# Substitutions in an antibody Fv against a Rhodotorula stress-response A/B barrel protein

The target, a stress-response A/B barrel domain-containing protein from Rhodotorula: MAPITHVLSFKFKESTSDAEKHLLASSMMALQDQCLLPDSNTKYLTVTGGKNNSPETFHKGFDCTFVVQFDEKDRQYYLDTDPAHQKFKELVGPHVDDIFVFDFTPGVF

The starting Fv: VH: QVQLVQSGAEVKKPGSSVKVSCKASGYNILDHIINWVRQAPGQGLEWIGQIIPAEDIKNYNAKFQGRVTITVDKSTTTAYMELSSLRSEDTAVYFCAGLGFTRDGGIAEYWGQGTTVTVSS VL: DIQMTQSPSSLSASVGDRVTITCKASQDIYNSLAWYQQKPGKAPKFLIYYEKFKAWGVPDRFSGSGSGTDFTLTISSLQPEDFATYFCQQNYKDTITFGQGTKLEIK

The site is largely helical. The heavy chain meets target residues from Asp18 to Ala30, while the light chain reaches the loop around Ser15, Glu20 and a second helical patch around Leu91 and His95.

All structures and outcomes here are computed predictions, and none is measured. Each mutant is built on, and compared with, the template, meaning the best design so far. Numbering runs sequentially along each chain, without an antibody scheme.

## Heavy-chain Ile33 to Val; light-chain Asn91 to Thr and Lys93 to Gln

After these substitutions, the Fv is predicted to hold the target far more loosely than the template does. In the template, Ile33 packs against target Ala19 and His22, Asn91 grazes the site, and Lys93 makes a backbone hydrogen bond with target Ser15. The mutant has no reliable pose, so the cause cannot be traced.

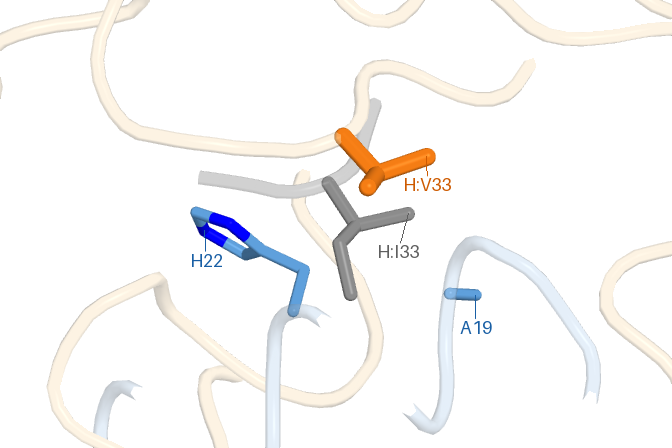
Heavy-chain Ile33 to Val, overlaid on the template pose near target Ala19 and His22, with the old side chain gray, the new one orange and target residues blue. Only one of the repeated predictions is pictured each time, with dashes for its possible hydrogen bonds; only those that persist from model to model count as bonds in the text.

## Heavy-chain Ile52 to Lys; light-chain Ser32 to Arg

The predicted effect on binding is unfavorable. Ile52, in CDR-H2, lies against target Asp18, Ala19 and His22, and Ser32 hydrogen-bonds to target Glu20. Long, charged replacements may fit poorly despite the nearby acids, but no dependable pose emerges to show this.

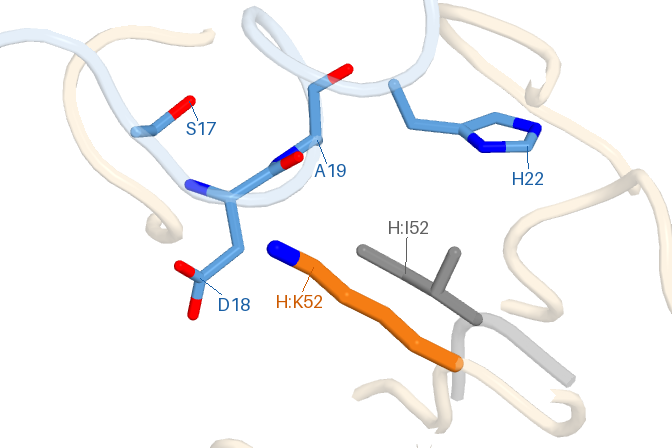
Heavy-chain Ile52 to Lys, overlaid on the template pose near target Asp18, Ala19 and His22.

## Heavy-chain Ile52 to Phe; light-chain Tyr49 to Phe

This mutant is a far weaker predicted binder than the template, and its placement is uncertain. Framework Tyr49, which only brushes target Lys87 and Leu91, loses just a hydroxyl. The likelier problem is a rigid ring in the space Ile52 filled.

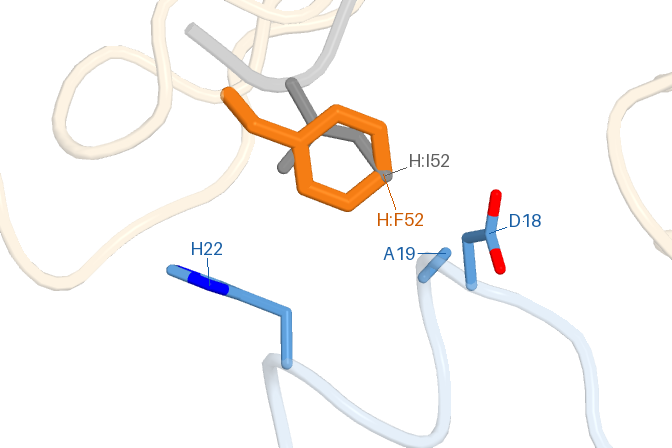
Heavy-chain Ile52 to Phe, with target Asp18, Ala19 and His22.

## Light-chain Tyr30 to Asp and Asp94 to Asn

With this pair, the Fv is expected to grip more tightly than the template. Asp94, in CDR-L3, sat close to the like charge of target Asp18. Neutral Asn94 keeps the hydrogen bond to that residue's backbone and adds another to the residue, plausibly turning repulsion into attraction. Asp30 also bonds to target Ser15, where Tyr30 had no steady partner, so the credit cannot be divided. Although light-chain Asn31 loses target Pro94 and His95, this mutant becomes the template.

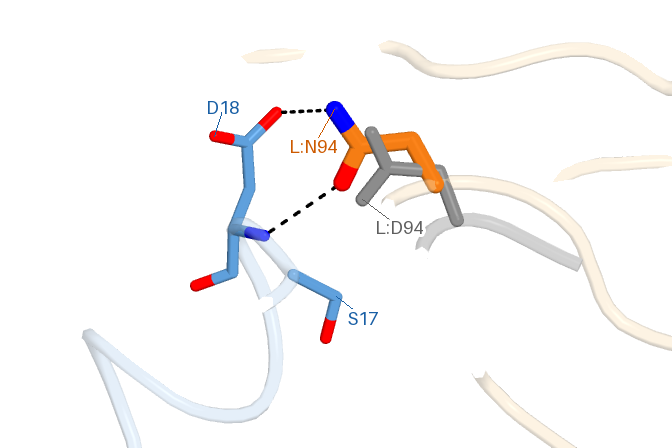
Light-chain Asp94 to Asn, with target Ser17 and Asp18.

## Heavy-chain Asp104 to Ser and Gly105 to Asp

These CDR-H3 substitutions are computed to be unfavorable. Both original residues skim target Gln34, and neither replacement keeps a steady contact. Heavy-chain Arg103 now meets target Asp33, while heavy-chain Glu55 loses its packing on target His22. The loop may depend on glycine's flexibility.

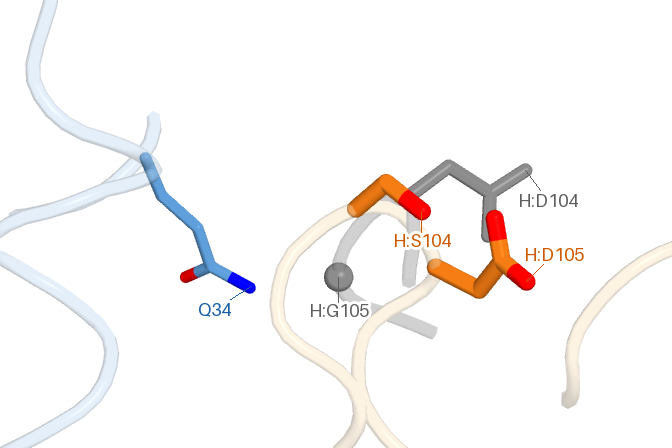
Heavy-chain Asp104 to Ser and Gly105 to Asp, with target Gln34.

## Heavy-chain Ile57 to Gln; light-chain Tyr50 to Asp

Set against the template, this mutant is predicted to be a much weaker binder. Ile57 packed against target Asp18 and Tyr50 against target His95; afterward, the complex cannot be placed with confidence. Both substitutions remove nonpolar surface, and Asp50 may also be repelled by target Glu20.

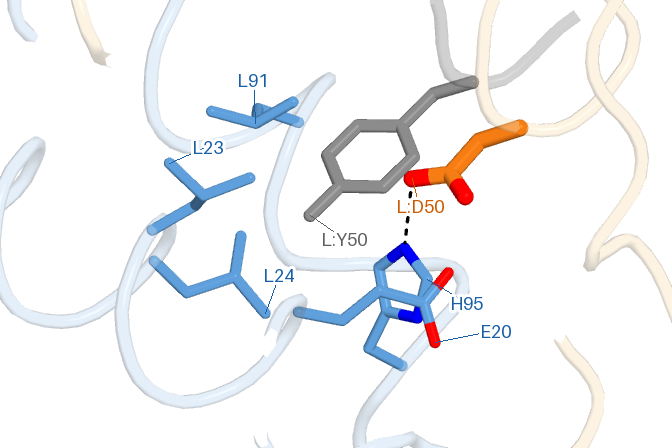
Light-chain Tyr50 to Asp, with target Glu20, Leu23, Leu91 and His95.

## Heavy-chain Ile33 to Val and Glu55 to Asp; light-chain Asn31 to His

After these substitutions, the modelled hold is tighter than the template's. Val33 keeps target Ala19 and His22 but lets go of Leu23. Asp55 retains the hydrogen bond to target His22, giving up packing there and a salt bridge to Lys51. Position 31 has no steady contact before or after, and light-chain Asp30 loses its bond to target Ser15.

These losses do not explain the gain. Still, Val33 is tolerated here, which shifts suspicion in the first mutant toward its light-chain substitutions. All three changes enter the template.

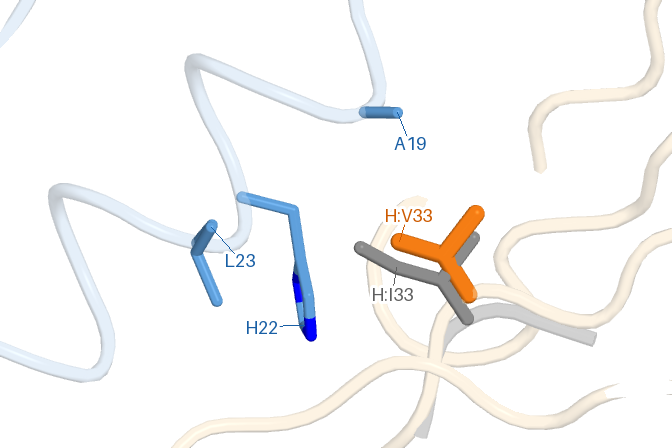
Heavy-chain Ile33 to Val, with target Ala19, His22 and Leu23.

## Light-chain Tyr49 to Val and Lys93 to Asp

The expected effect on binding is unfavorable. Val49 no longer reaches target Leu91, on which Tyr49 rested. Asp93 preserves the backbone bond with target Ser15 but loses the packing, and brings a negative charge near target Glu14. New contacts from light-chain Ser32 and Tyr50 apparently do not compensate.

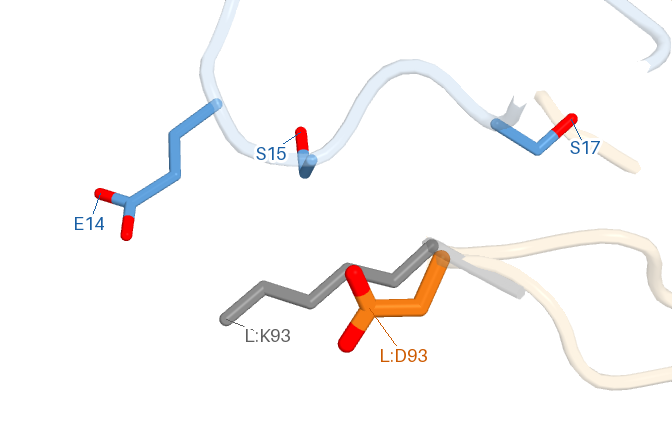
Light-chain Lys93 to Asp, with target Glu14, Ser15 and Ser17.

## Light-chain Tyr50 to Leu and Tyr92 to Gln

This mutant is predicted to bind about as well as the template, which stays. Tyr50 touched target Glu20, Pro94 and His95 and hydrogen-bonded to the Pro94 backbone; Leu50 packs against target Leu91 and His95. Gln92 only grazes target Ser15, where Tyr92 packed. Light-chain His31 picks up target Pro94 and Ser32 bonds to target Glu20, perhaps offsetting the losses.

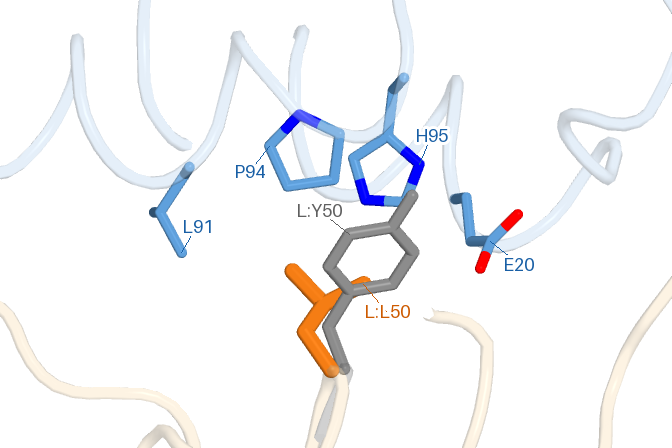
Light-chain Tyr50 to Leu, with target Glu20, Leu91, Pro94 and His95.

## Heavy-chain Ile52 to Pro; light-chain Tyr49 to Lys

After this pair, the Fv is computed to hold on far more loosely, with no trustworthy pose. Proline may distort CDR-H2, and lysine puts a charge where Tyr49 covered target Leu91. Three different replacements of Ile52 have now accompanied a lost pose, suggesting that its shape matters, though none was tested alone.

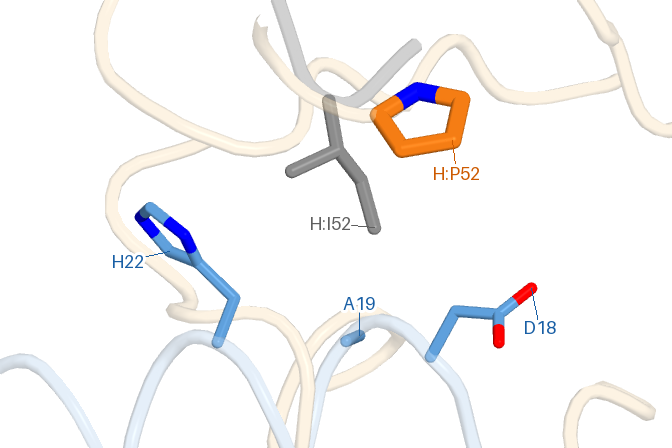
Heavy-chain Ile52 to Pro, overlaid on the template pose near target Asp18, Ala19 and His22.

## Heavy-chain His32 to Gln and Gly105 to Thr; light-chain Lys93 to Tyr

Together these are predicted to be unfavorable. Gln32 skims target His22 as His32 did, and Tyr93 keeps its Ser15 contacts on the target while adding Glu14. Thr105 loses glycine's slight touch on target Gln34 and Lys87. Heavy-chain Arg103 again meets target Asp33 and now approaches the like charge of target Lys43, a possible cost.

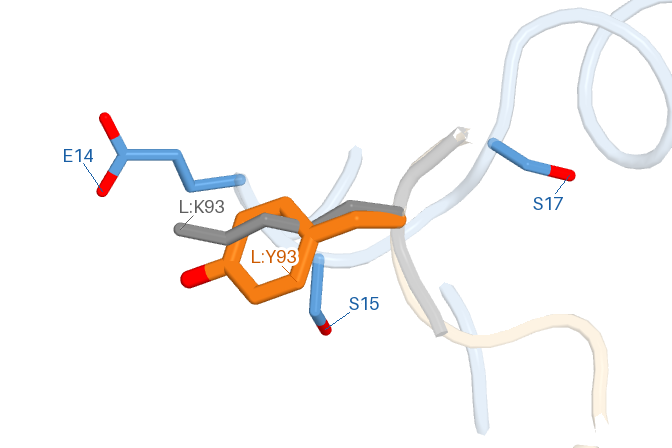
Light-chain Lys93 to Tyr, with target Glu14, Ser15 and Ser17.

## Heavy-chain Gly100 to Arg; light-chain Tyr49 to Phe and Tyr50 to Ser

The mutant is an equivalent predicted binder and is not kept. Arg100, like glycine, hardly meets target Leu23. Phe49 extends its packing from target Leu91 to Glu20 and Leu23, while Ser50 trades tyrosine's contacts for a hydrogen bond to target His95. Light-chain Lys93 gains a salt bridge to target Glu14. Phe49 being tolerated here points further toward heavy-chain Phe52 as the earlier problem.

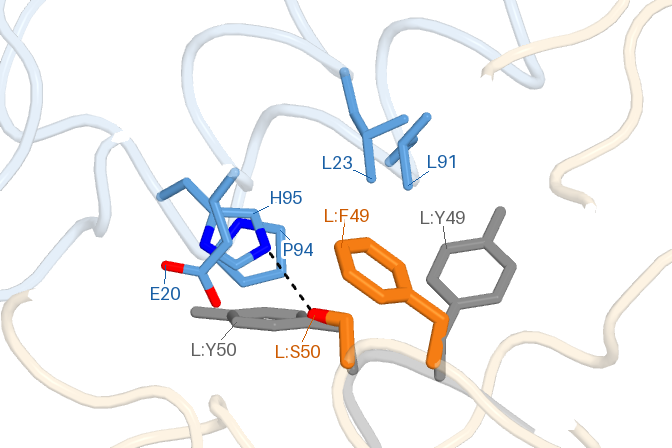
Light-chain Tyr49 to Phe and Tyr50 to Ser, with target Glu20, Leu23, Leu91, Pro94 and His95.

## Heavy-chain Asp31 to Glu and Gly105 to Thr

With these substitutions, the expected hold is looser than the template's. Glu31 keeps the same backbone hydrogen bond to target His22. Thr105 again loses contact, and heavy-chain Arg103 again sits by target Asp33 and Lys43. The repetition suggests that replacing Gly105 reshapes CDR-H3 at a cost.

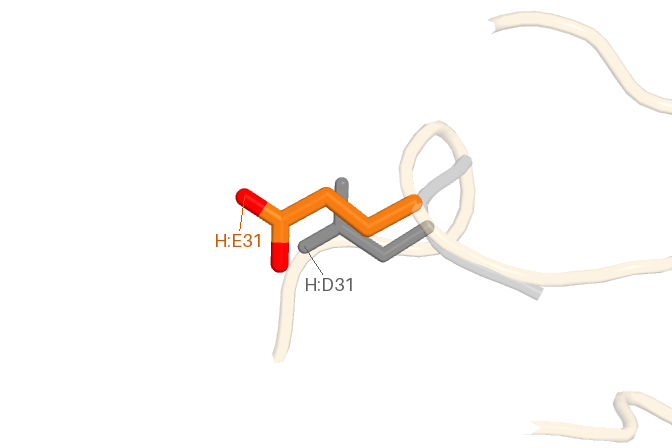
Heavy-chain Asp31 to Glu, with no target residue close enough to be drawn.

## Heavy-chain Phe101 to Val; light-chain Phe53 to His

The computed effect on binding is favorable. Phe101 lay on target Ser27 and Ala30, whereas Val101 sits on Ser26 and Ser27. His53 preserves the packing on target Glu90 and Leu91, and light-chain Ser32 regains its bond to target Glu20. A compact side chain may suit the small serines, and a polar ring may suit the glutamate; either could explain the gain. This mutant becomes the template.

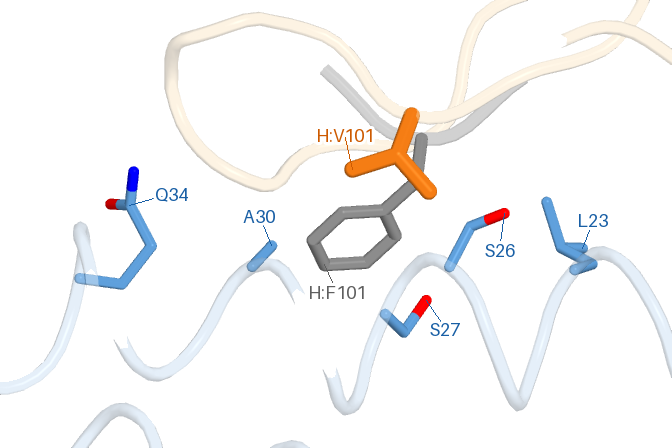
Heavy-chain Phe101 to Val, with target Ser26, Ser27 and Ala30.

## Heavy-chain Asp55 to His; light-chain His53 to Asn

Compared with the template, this mutant is a weaker predicted binder. His55 keeps the hydrogen bond to target His22 and adds packing, but removes a negative charge. Asn53 loses target Glu90 and Leu91, and the bond from light-chain Ser32 to target Glu20 disappears. Since Phe and His both made that packing, position 53 probably benefits from a ring.

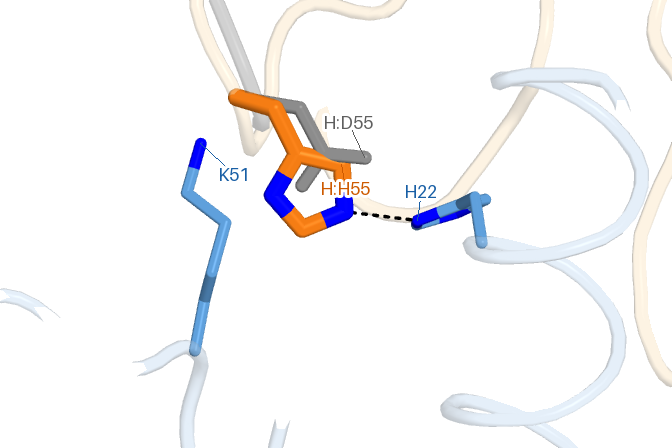
Heavy-chain Asp55 to His, with target His22 and Lys51.

## Heavy-chain Leu99 to Ile and Ile107 to Leu

After this swap, the Fv is predicted to hold on about as tightly as the template, which is retained. Both positions pack against target Leu23 before and after, suggesting that either branched shape serves. Heavy-chain Val33 gains target Leu23 while light-chain Tyr49 loses target Leu91.

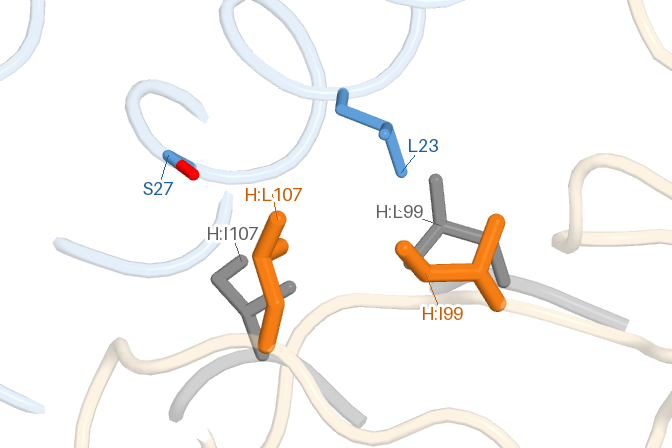
Heavy-chain Leu99 to Ile and Ile107 to Leu, with target Leu23 and Ser27.

## Heavy-chain Ala54 to Leu and Leu99 to Ile

These substitutions have essentially no predicted effect and are not adopted. Leu54 packs against target His22, which alanine only brushed. Ile99 stays on target Leu23, but heavy-chain Ile107 loses it, so the changes may cancel.

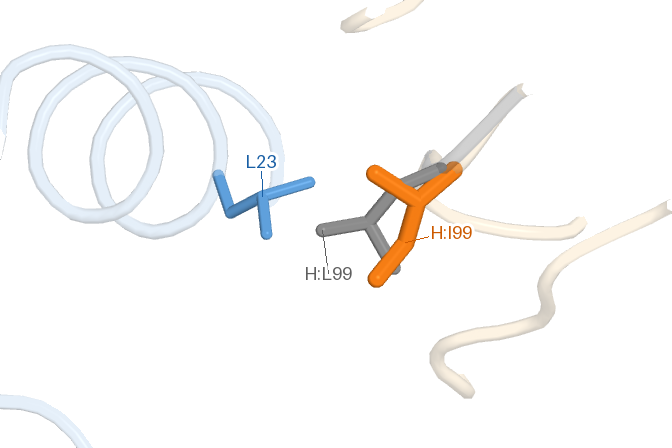
Heavy-chain Leu99 to Ile, with target Leu23.

## The final design

The best design overall: VH: QVQLVQSGAEVKKPGSSVKVSCKASGYNILDHVINWVRQAPGQGLEWIGQIIPADDIKNYNAKFQGRVTITVDKSTTTAYMELSSLRSEDTAVYFCAGLGVTRDGGIAEYWGQGTTVTVSS VL: DIQMTQSPSSLSASVGDRVTITCKASQDIDHSLAWYQQKPGKAPKFLIYYEKHKAWGVPDRFSGSGSGTDFTLTISSLQPEDFATYFCQQNYKNTITFGQGTKLEIK

It carries heavy-chain Val33, Asp55 and Val101, with light-chain Asp30, His31, His53 and Asn94. Its interface is confidently modelled, and it is predicted to bind far better than the starting Fv.

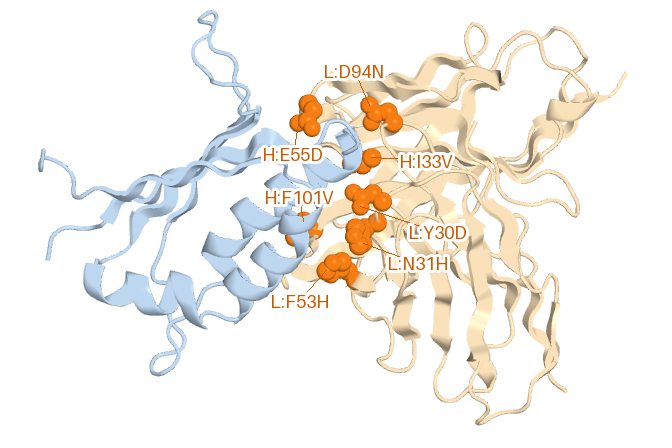
The final complex, with the target pale blue, the Fv pale orange and the side chains that differ from the start as orange spheres.

## What this target wants

The predictions favor branched, nonpolar heavy-chain residues along the first target helix: Val33 and Ile52 on Ala19 and His22, Ile57 on Asp18, Leu or Ile at 99 and 107 on Leu23, and compact Val101 on Ser26 and Ser27. Hydrogen bonds surround them, from heavy-chain Asp55 to target His22, and from neutral heavy-chain Asn59 and light-chain Asn94 to target Asp18.

On the light chain, they favor rings at 49 and 53 over target Leu91, Ser32 bonding to target Glu20, Lys93 against target Ser15, and Asp30, which finally forms a salt bridge with target Lys13. Position 50 accommodates Tyr, Leu or Ser.

They argue against replacing heavy-chain Ile52 or Gly105, removing the rings at light-chain 49 or 53, and placing acids at light-chain 50, 93 or 94, near the target's own acids. Because every mutant combines substitutions, each of these preferences remains an inference.